# Substitutions in an antibody Fv against a Pop8-like protein

The target was the ribonucleases P/MRP subunit Pop8-like domain-containing protein from Entelegynae.

Target sequence: MSEVYYTDNYYMDIRLDFGEQYGQTEIPMDVKKFKYAVFLALKTLHGDMGCSIPVDIFKYREKDRRAIIRIPSKQVTKVWSALTLFSLYDDLECTFKVYKATPVLSCLNLNSTMYNHKEQDKCMEE

Starting Fv, numbered sequentially along each chain: VH: QVQLVQSGAEVKKPGASVKVSCKASGYTFTNYAIHWVRQAPGQGLEWMGYIKTDNGETKYNEKFKGKATMTSDTSASTAYMELSSLRSDDTAVYYCARLPTFPYSSRAYWGQGTTVTVSS VL: DIVMTQSPSTLSASVGDRVTITCKASQSVDNYLAWYQQKPGKAPKLLISDAKYLRSGVPSRFSGSGSGTEFTLTISSLQPDDFATYFCQQYEDDSATFGQGTKLEIK

The two are predicted to dock like this:
């Protein structure tokens, strides 16, 4: 066992995907651009109040634009809804995929090379 | 498709002014700044400044402060650049462009260029 | 104020040659560096963004490398269509500073 401790922070495992029509196009998305995409999602849905929500990029894999972000626990619903509704980045159609949101970091696969979806799913099932 | 279409060539006498237009289509005009870039005959590209099309905020290269005035008309999806007190060394091609910008945009779109010729 | 310096100013080469153009920044621009190709009478065409990302439709013989203050554009096997002027542009700040250009001429 590890005990589940609720903290002031939530961790979200997310990915930014672009539309199928861009399948052969390389899209530059370093960690600064990724953080800005999250910021734009918050600003788009929640305006200036969304801009004040602190977001830390805890881990980022540029190859497939997959990240673990850290946010205040009180803001999870606002962040999740903003990510879900975000659809346009730099003239490119896009979608955030939210795999998991948890106050417990140990429930996330932190392999910086590749995230393992099956292992994350097992953690959530428990 | 993103397009920037500029007004046609101008021939002016020294001391006159000229206003170049840049009509945007194929994207949301207010989401991106419009930059202006000068290229004198046989010379390189020289950044003149930008206008933020959502609020009208401008930034000018120091060399062009007092020479260039950038404006935009959101309802027409059009940016403008006015050059005042023209001199012969203002003879150049003037481009409008959406340029790659920190932090997020990695795309560029250029107008076809507007030749401004200043001669006696 | 960030100054971009390109070298060489002019480069003569033959079809099939490997050519290299260098761009140096007066301070770090991280990877926020674009490369353009410009032919006479035409607007610049974006080849590479973010130092190394090849834009859609640009031939794979073009490649970019570098970060910080030094950047390189390489054409691995020069083709007739590649004779043009090349510019770098930084966008680490909100000013779009260009290098002075490199004219690639047929030998």
């Amino acid at each position: 066992m590890s005990e589940v401790y609720y903290t002031d922070n939530y961790y979200m495992d997310i990915r930014l995907d672009f539309g199928e029509q861009y399948g052969q196009t390389e899209i530059p998305m370093d960690v600064k651009k990724f953080k800005y995409a999250v910021f734009l999602a918050l600003k788009t849905l929640h305006g200036d109040m969304g801009c004040s929500i602190p977001v830390d990029i805890f881990k980022y894999r540029e190859k497939d634009r997959r990240a673990i972000i850290r946010i205040p626990s009180k803001q999870v619903t606002k962040v999740w809804s903003a990510l879900t509704l975000f659809s346009l980045y730099d003239d490119l159609e896009c979608t955030f995929k939210v795999y998991k949101a948890t106050p417990v970091l140990s429930c996330l696969n932190l392999n910086s090379t590749m995230y393992n979806h099956k292992e994350q799913d097992k953690c959530m099932e428990e | 498709q993103v397009q920037l279409v500029q007004s046609g060539a101008e021939v002016k006498k020294p001391g006159a002014s000229v206003k170049v237009s840049c009509k945007a289509s194929g994207y949301t005009f207010t989401n991106y700044a419009i930059h202006w870039v000068r290229q004198a005959p046989g010379q390189g590209l020289e950044w003149m400044g930008y206008i933020k099309t959502d609020n009208g905020e401008t930034k000018y290269n120091e060399k062009f402060k007092g020479k260039a005035t950038m404006t935009s008309d959101t309802s027409a999806s059009t940016a403008y650049m006015e050059l005042s007190s023209l001199r012969s060394d203002d003879t150049a091609v003037y481009y409008c462009a959406r340029l790659p910008t920190f932090p997020y945009s990695s795309r560029a779109y250029w107008g076809q260029g507007t030749t401004v010729t200043v001669s006696s | 104020d960030i100054v971009m310096t390109q070298s060489p100013s002019t480069l003569s080469a033959s079809v099939g040659d490997r050519v290299t153009i260098t761009c140096k920044a007066s301070q770090s621009v991280d990877n926020y560096l674009a490369w353009y190709q410009q032919k006479p009478g035409k607007a610049p065409k974006l080849l590479i963004s973010d130092a190394k990302y090849l834009r859609s439709g640009v031939p794979s013989r073009f490649s970019g490398s570098g970060s910080g203050t030094e950047f390189t554009l390489t054409i691995s096997s020069l083709q007739p269509d590649d004779f043009a002027t090349y510019f770098c542009q930084q966008y680490e700040d909100d000013s779009a500073t260009f290098g002075q250009g490199t004219k690639l001429e047929i030998k």

All structures and binding effects were computed rather than measured, and may be mistaken.

## The VH loops and CDR-L3

Round 1 combined VH N31R, D54E and P103T with VL E92D. Of the old residues, only VH P103 had steady contacts, resting on target Y36 and hydrogen-bonding through its backbone to target K33. The variant was predicted to bind better and became the template. VH R31 lay against target L40 and VH E54 formed a salt bridge with target K43, while VL D92 stayed unengaged. The longer side chains' reach may have outweighed looser contact at VH T103 and a lost bridge from VL D30 to target K32, though no substitution was isolated.

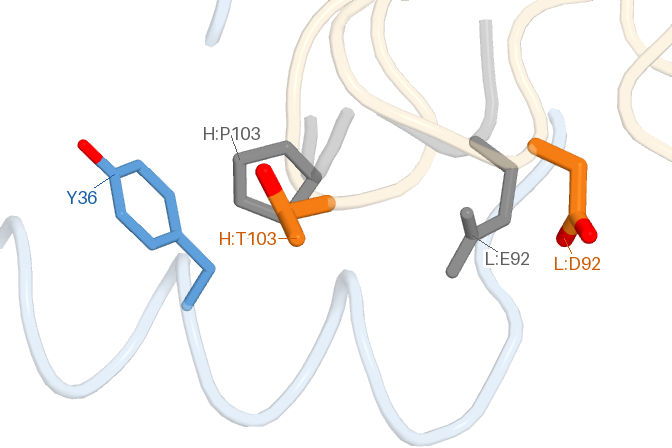
VH P103T and VL E92D with target Y36, showing old side chains in gray, new ones in orange and target residues in blue. Dashes in these pictures mark polar contacts in a single prediction; only those that persist from model to model count as bonds in the text.

## CDR-L1 and CDR-L2

Round 2 tried VL N31K, where the asparagine had no steady partner. On this prediction, binding would be about the same, so the template stayed. The lysine formed a salt bridge with target D30, perhaps only repaying the cost of drawing both charges out of water.

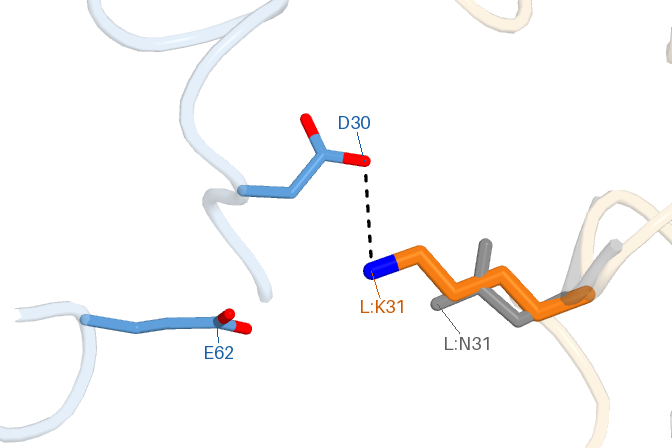
VL N31K with target D30 and E62.

In round 3, VL Y53F removed the hydroxyl from a ring lying against target E26 and P28. Binding was expected to stay level with the template, which was kept. Phenylalanine retained both contacts and added target I27, suggesting that the hydroxyl mattered little.

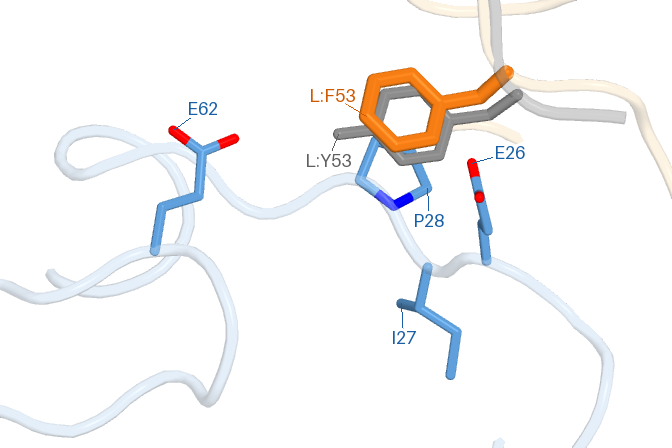
VL Y53F with target E26, I27, P28 and E62.

## Around target K32 and K33

Round 4 joined VH E54Y and F102H to VL N31D and D50G. VH E54 had paired with target K43, VH F102 had grazed target K32 and K33, VL N31 had been unengaged, and VL D50 had met target P28 and paired with K33. The substitutions greatly reduced predicted affinity and were dropped. No reliable pose emerged, possibly because both salt bridges to those lysines were removed.

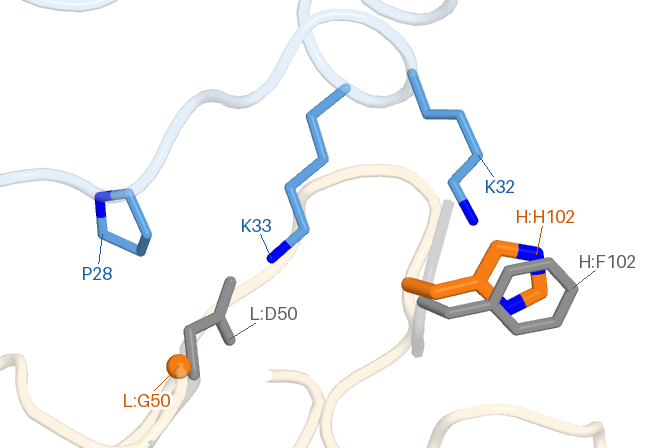
VH F102H and VL D50G laid onto the template's pose, with target P28, K32 and K33.

Round 5 tested VH F102R alone, replacing the CDR-H3 ring that brushed target K32 and K33. Modelled binding held, and the template was unchanged. The arginine's backbone hydrogen-bonded to target K33, while VH S106 lost its bond to that lysine. Positive charge near target K32 may have cancelled any gain.

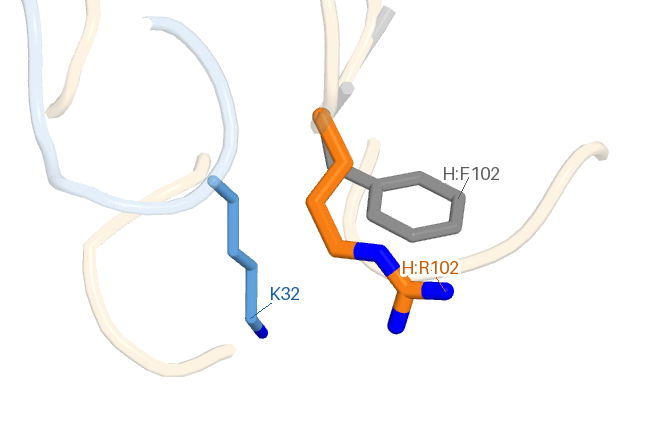
VH F102R with target K32.

Round 6 trimmed the same lightly engaged ring with VH F102A. This variant was predicted to bind better and became the template. Alanine produced the same exchange of hydrogen bonds at target K33 as arginine had, so its advantage probably lay in doing so without bulk or repulsion.

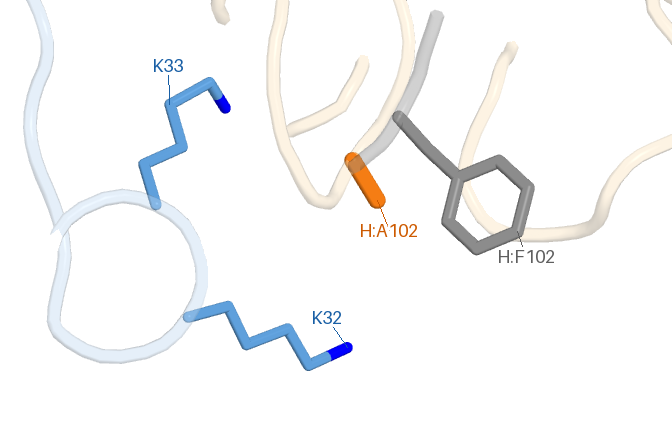
VH F102A with target K32 and K33.

## CDR-H2 and the periphery

Round 7 made VH E54N, replacing the acid paired with target K43. On this prediction, binding would be little different, and glutamate stayed. The bridge vanished, as did VH R31's contacts with target L40, T44 and L88. A new salt bridge from VH R107 to target D90 and a backbone hydrogen bond from VL L54 to target E26 may have compensated.

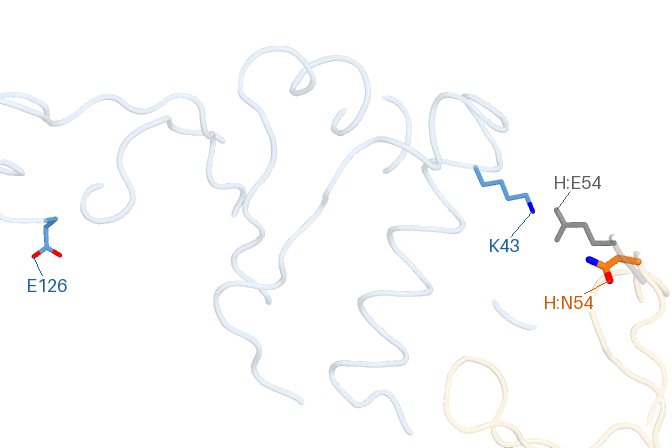
VH E54N with target K43 and E126.

Round 8 combined VH K52D and N55D with VL R55Q and S95P. VL R55 had skimmed target P28, and the others lacked steady contacts. Binding was expected to remain level, and none was carried forward. No new residue engaged the target steadily, which probably explained the tolerance for altered charge.

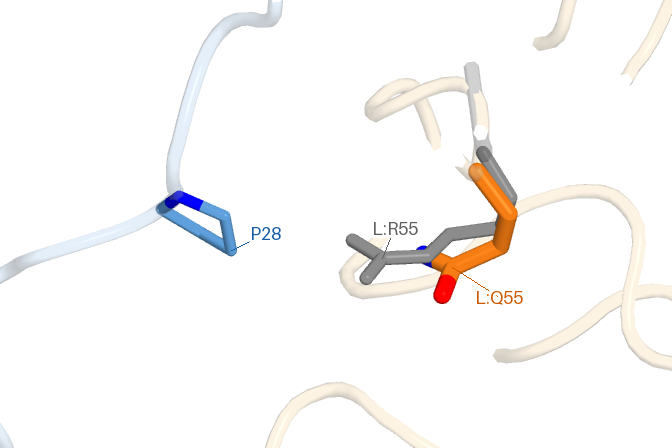
VL R55Q with target P28.

## CDR-H3 and the surrounding loops

Round 9 introduced VH T101Q and Y104H with VL D50W and Y53F. VH T101 had grazed target K33, while VH Y104 had nestled among target Y36, L40, Y89 and D90, hydrogen-bonding to the last two. VL D50 had met target P28 and K33, and VL Y53 had covered target E26 through P28. The set sharply reduced predicted affinity and was discarded. The model gave no dependable pose. Since VL Y53F alone had been neutral, losing VH Y104's packing or VL D50's charge seemed the likelier cause.

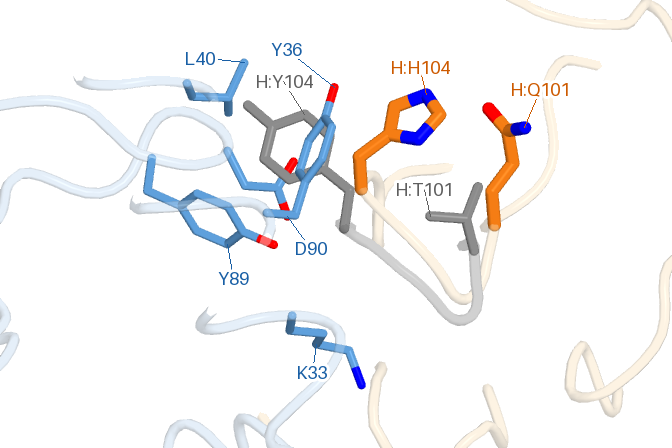
VH Y104H and T101Q with target K33, Y36, L40, Y89 and D90.

Round 10 tried VH R31K in CDR-H1, where arginine lay on target L40 and hydrogen-bonded to target T44 and the L88 backbone. Computed binding held, and arginine stayed. Lysine only brushed target L88, and contacts from VH S106 to target D90 and VL Y53 to target I27 disappeared. In possible compensation, VH R107 bridged to target D90 and VL Y32 settled against target K32.

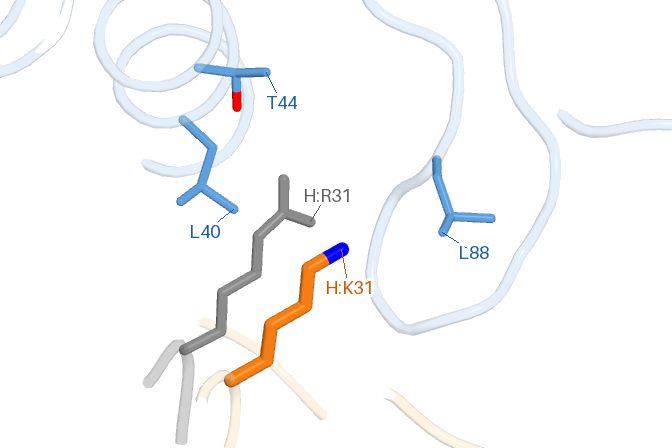
VH R31K with target L40, T44 and L88.

Round 11 grouped VH K52R, S105K and S106V with VL Y53V. VH K52 had been unengaged, both serines had hydrogen-bonded to target D90, VH S106 had also touched target P28, and VL Y53 had covered target E26 through P28. The variant was predicted to bind far worse and was set aside. It could not be placed confidently, perhaps because larger residues crowded the loop at target D90, or because valine could not replace the ring's broad surface.

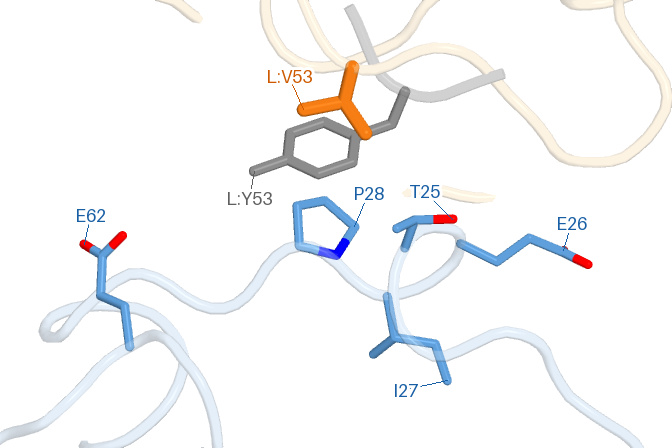
VL Y53V with target T25, E26, I27, P28 and E62.

Round 12 made VL Y32Q, replacing a CDR-L1 tyrosine hydrogen-bonded to target D30. On this prediction, binding would be weaker, so tyrosine stayed. Glutamine merely skimmed target D30, K32 and K33, while VH R31 slipped off target L40 and VL Y53 off target I27. The rigid ring probably positioned its hydrogen bond better than a flexible amide could.

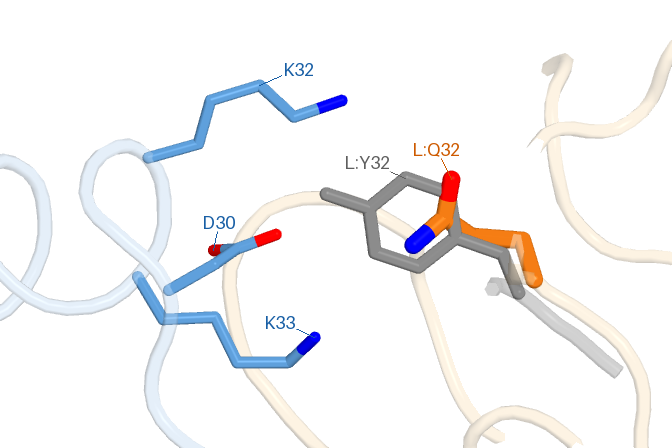
VL Y32Q with target D30, K32 and K33.

## Toward target L88 and D90

Round 13 combined VH R31K, A33N, E54K and T103P. VH R31 had engaged target L40, T44 and L88, and VH A33 had no steady partner. VH E54 had paired with target K43, and VH T103 had grazed target K32, K33, Y36 and Y89. Binding was expected to decrease, and the template stood. Proline's original contacts returned, but the bonds from VH A102 to target K33 and VL Y32 to target D30 were lost. VH K31 only brushed target L88, and VH K54 sat near target K43. That repulsion plausibly contributed, since uncharged asparagine had been tolerated there.

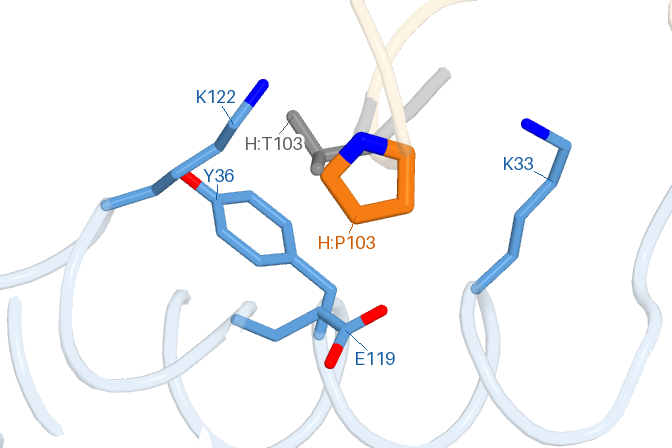
VH T103P with target K33, Y36, E119 and K122.

Round 14 tested VH T28I at a CDR-H1 position with no steady contact. The substitution enhanced predicted affinity and entered the template. Isoleucine lightly touched target L88, while VL Y53 lost contact with target I27. A nonpolar neighbour may have suited the leucine, but so faint a contact did not fully explain the gain.

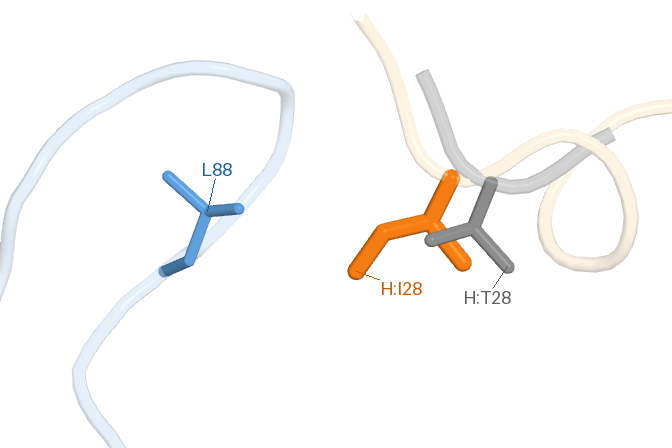
VH T28I with target L88.

Round 15 brought together VH S105V and R107F with VL D50Y and S56F. Both VH residues had hydrogen-bonded to target D90, with VH R107 lying along target D90 through L92. VL D50 had met target P28 and K33, and VL S56 had grazed target T25. Modelled binding worsened greatly, and the template was retained. No trustworthy pose was found, and hydrophobic replacements probably suited this charged surface poorly.

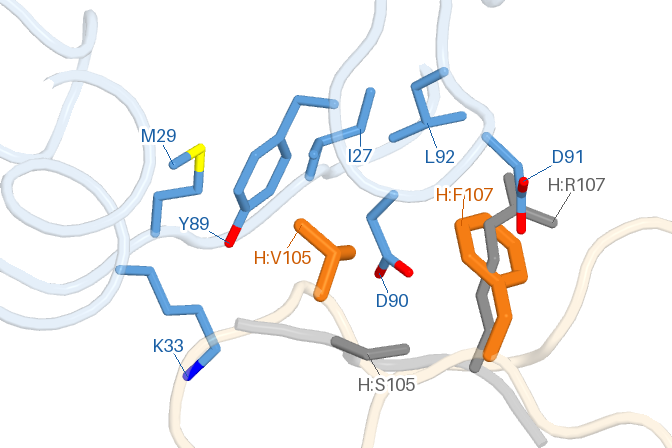
VH S105V and R107F with target I27, M29, K33 and Y89 through L92.

## The interface as a whole

The best design came from round 14 and was predicted to bind far better than the start, with a confidently modelled interface. It carried VH T28I, N31R, D54E, F102A and P103T, plus VL E92D.

Final Fv: VH: QVQLVQSGAEVKKPGASVKVSCKASGYIFTRYAIHWVRQAPGQGLEWMGYIKTENGETKYNEKFKGKATMTSDTSASTAYMELSSLRSDDTAVYYCARLPTATYSSRAYWGQGTTVTVSS VL: DIVMTQSPSTLSASVGDRVTITCKASQSVDNYLAWYQQKPGKAPKLLISDAKYLRSGVPSRFSGSGSGTEFTLTISSLQPDDFATYFCQQYDDDSATFGQGTKLEIK

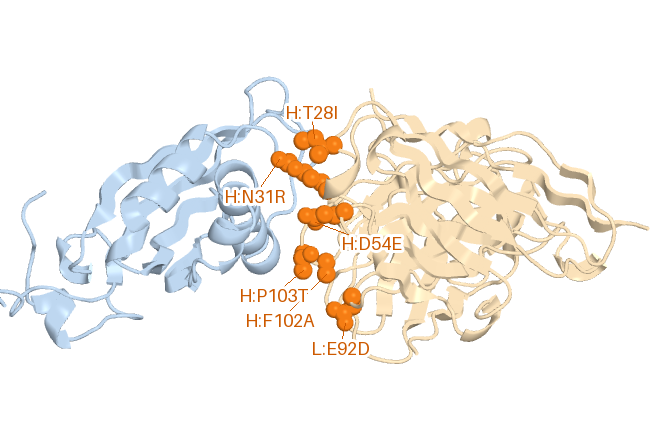
The final complex, with the target pale blue, the binder pale orange and side chains that differ from the start as orange spheres.

The predictions favored an interface centred on target D90, surrounded by VH Y32, R98, S105, S106 and R107, with the VH Y104 ring against target Y36, L40 and Y89. They also favored an acid at VL 50 facing target K33, tyrosine at VL 32 facing target D30, and an aromatic ring at VL 53 over target E26 and P28. Small, neutral alanine at VH 102 and nonpolar isoleucine at VH 28 each improved computed binding, whereas VH R31 and E54 made contacts that could be traded for others.

The predictions argued against positive charge beside target K43 and showed no benefit from placing it at VH 102. Every large predicted loss involved replacing VL D50 or the CDR-H3 residues around target D90, though always alongside other substitutions.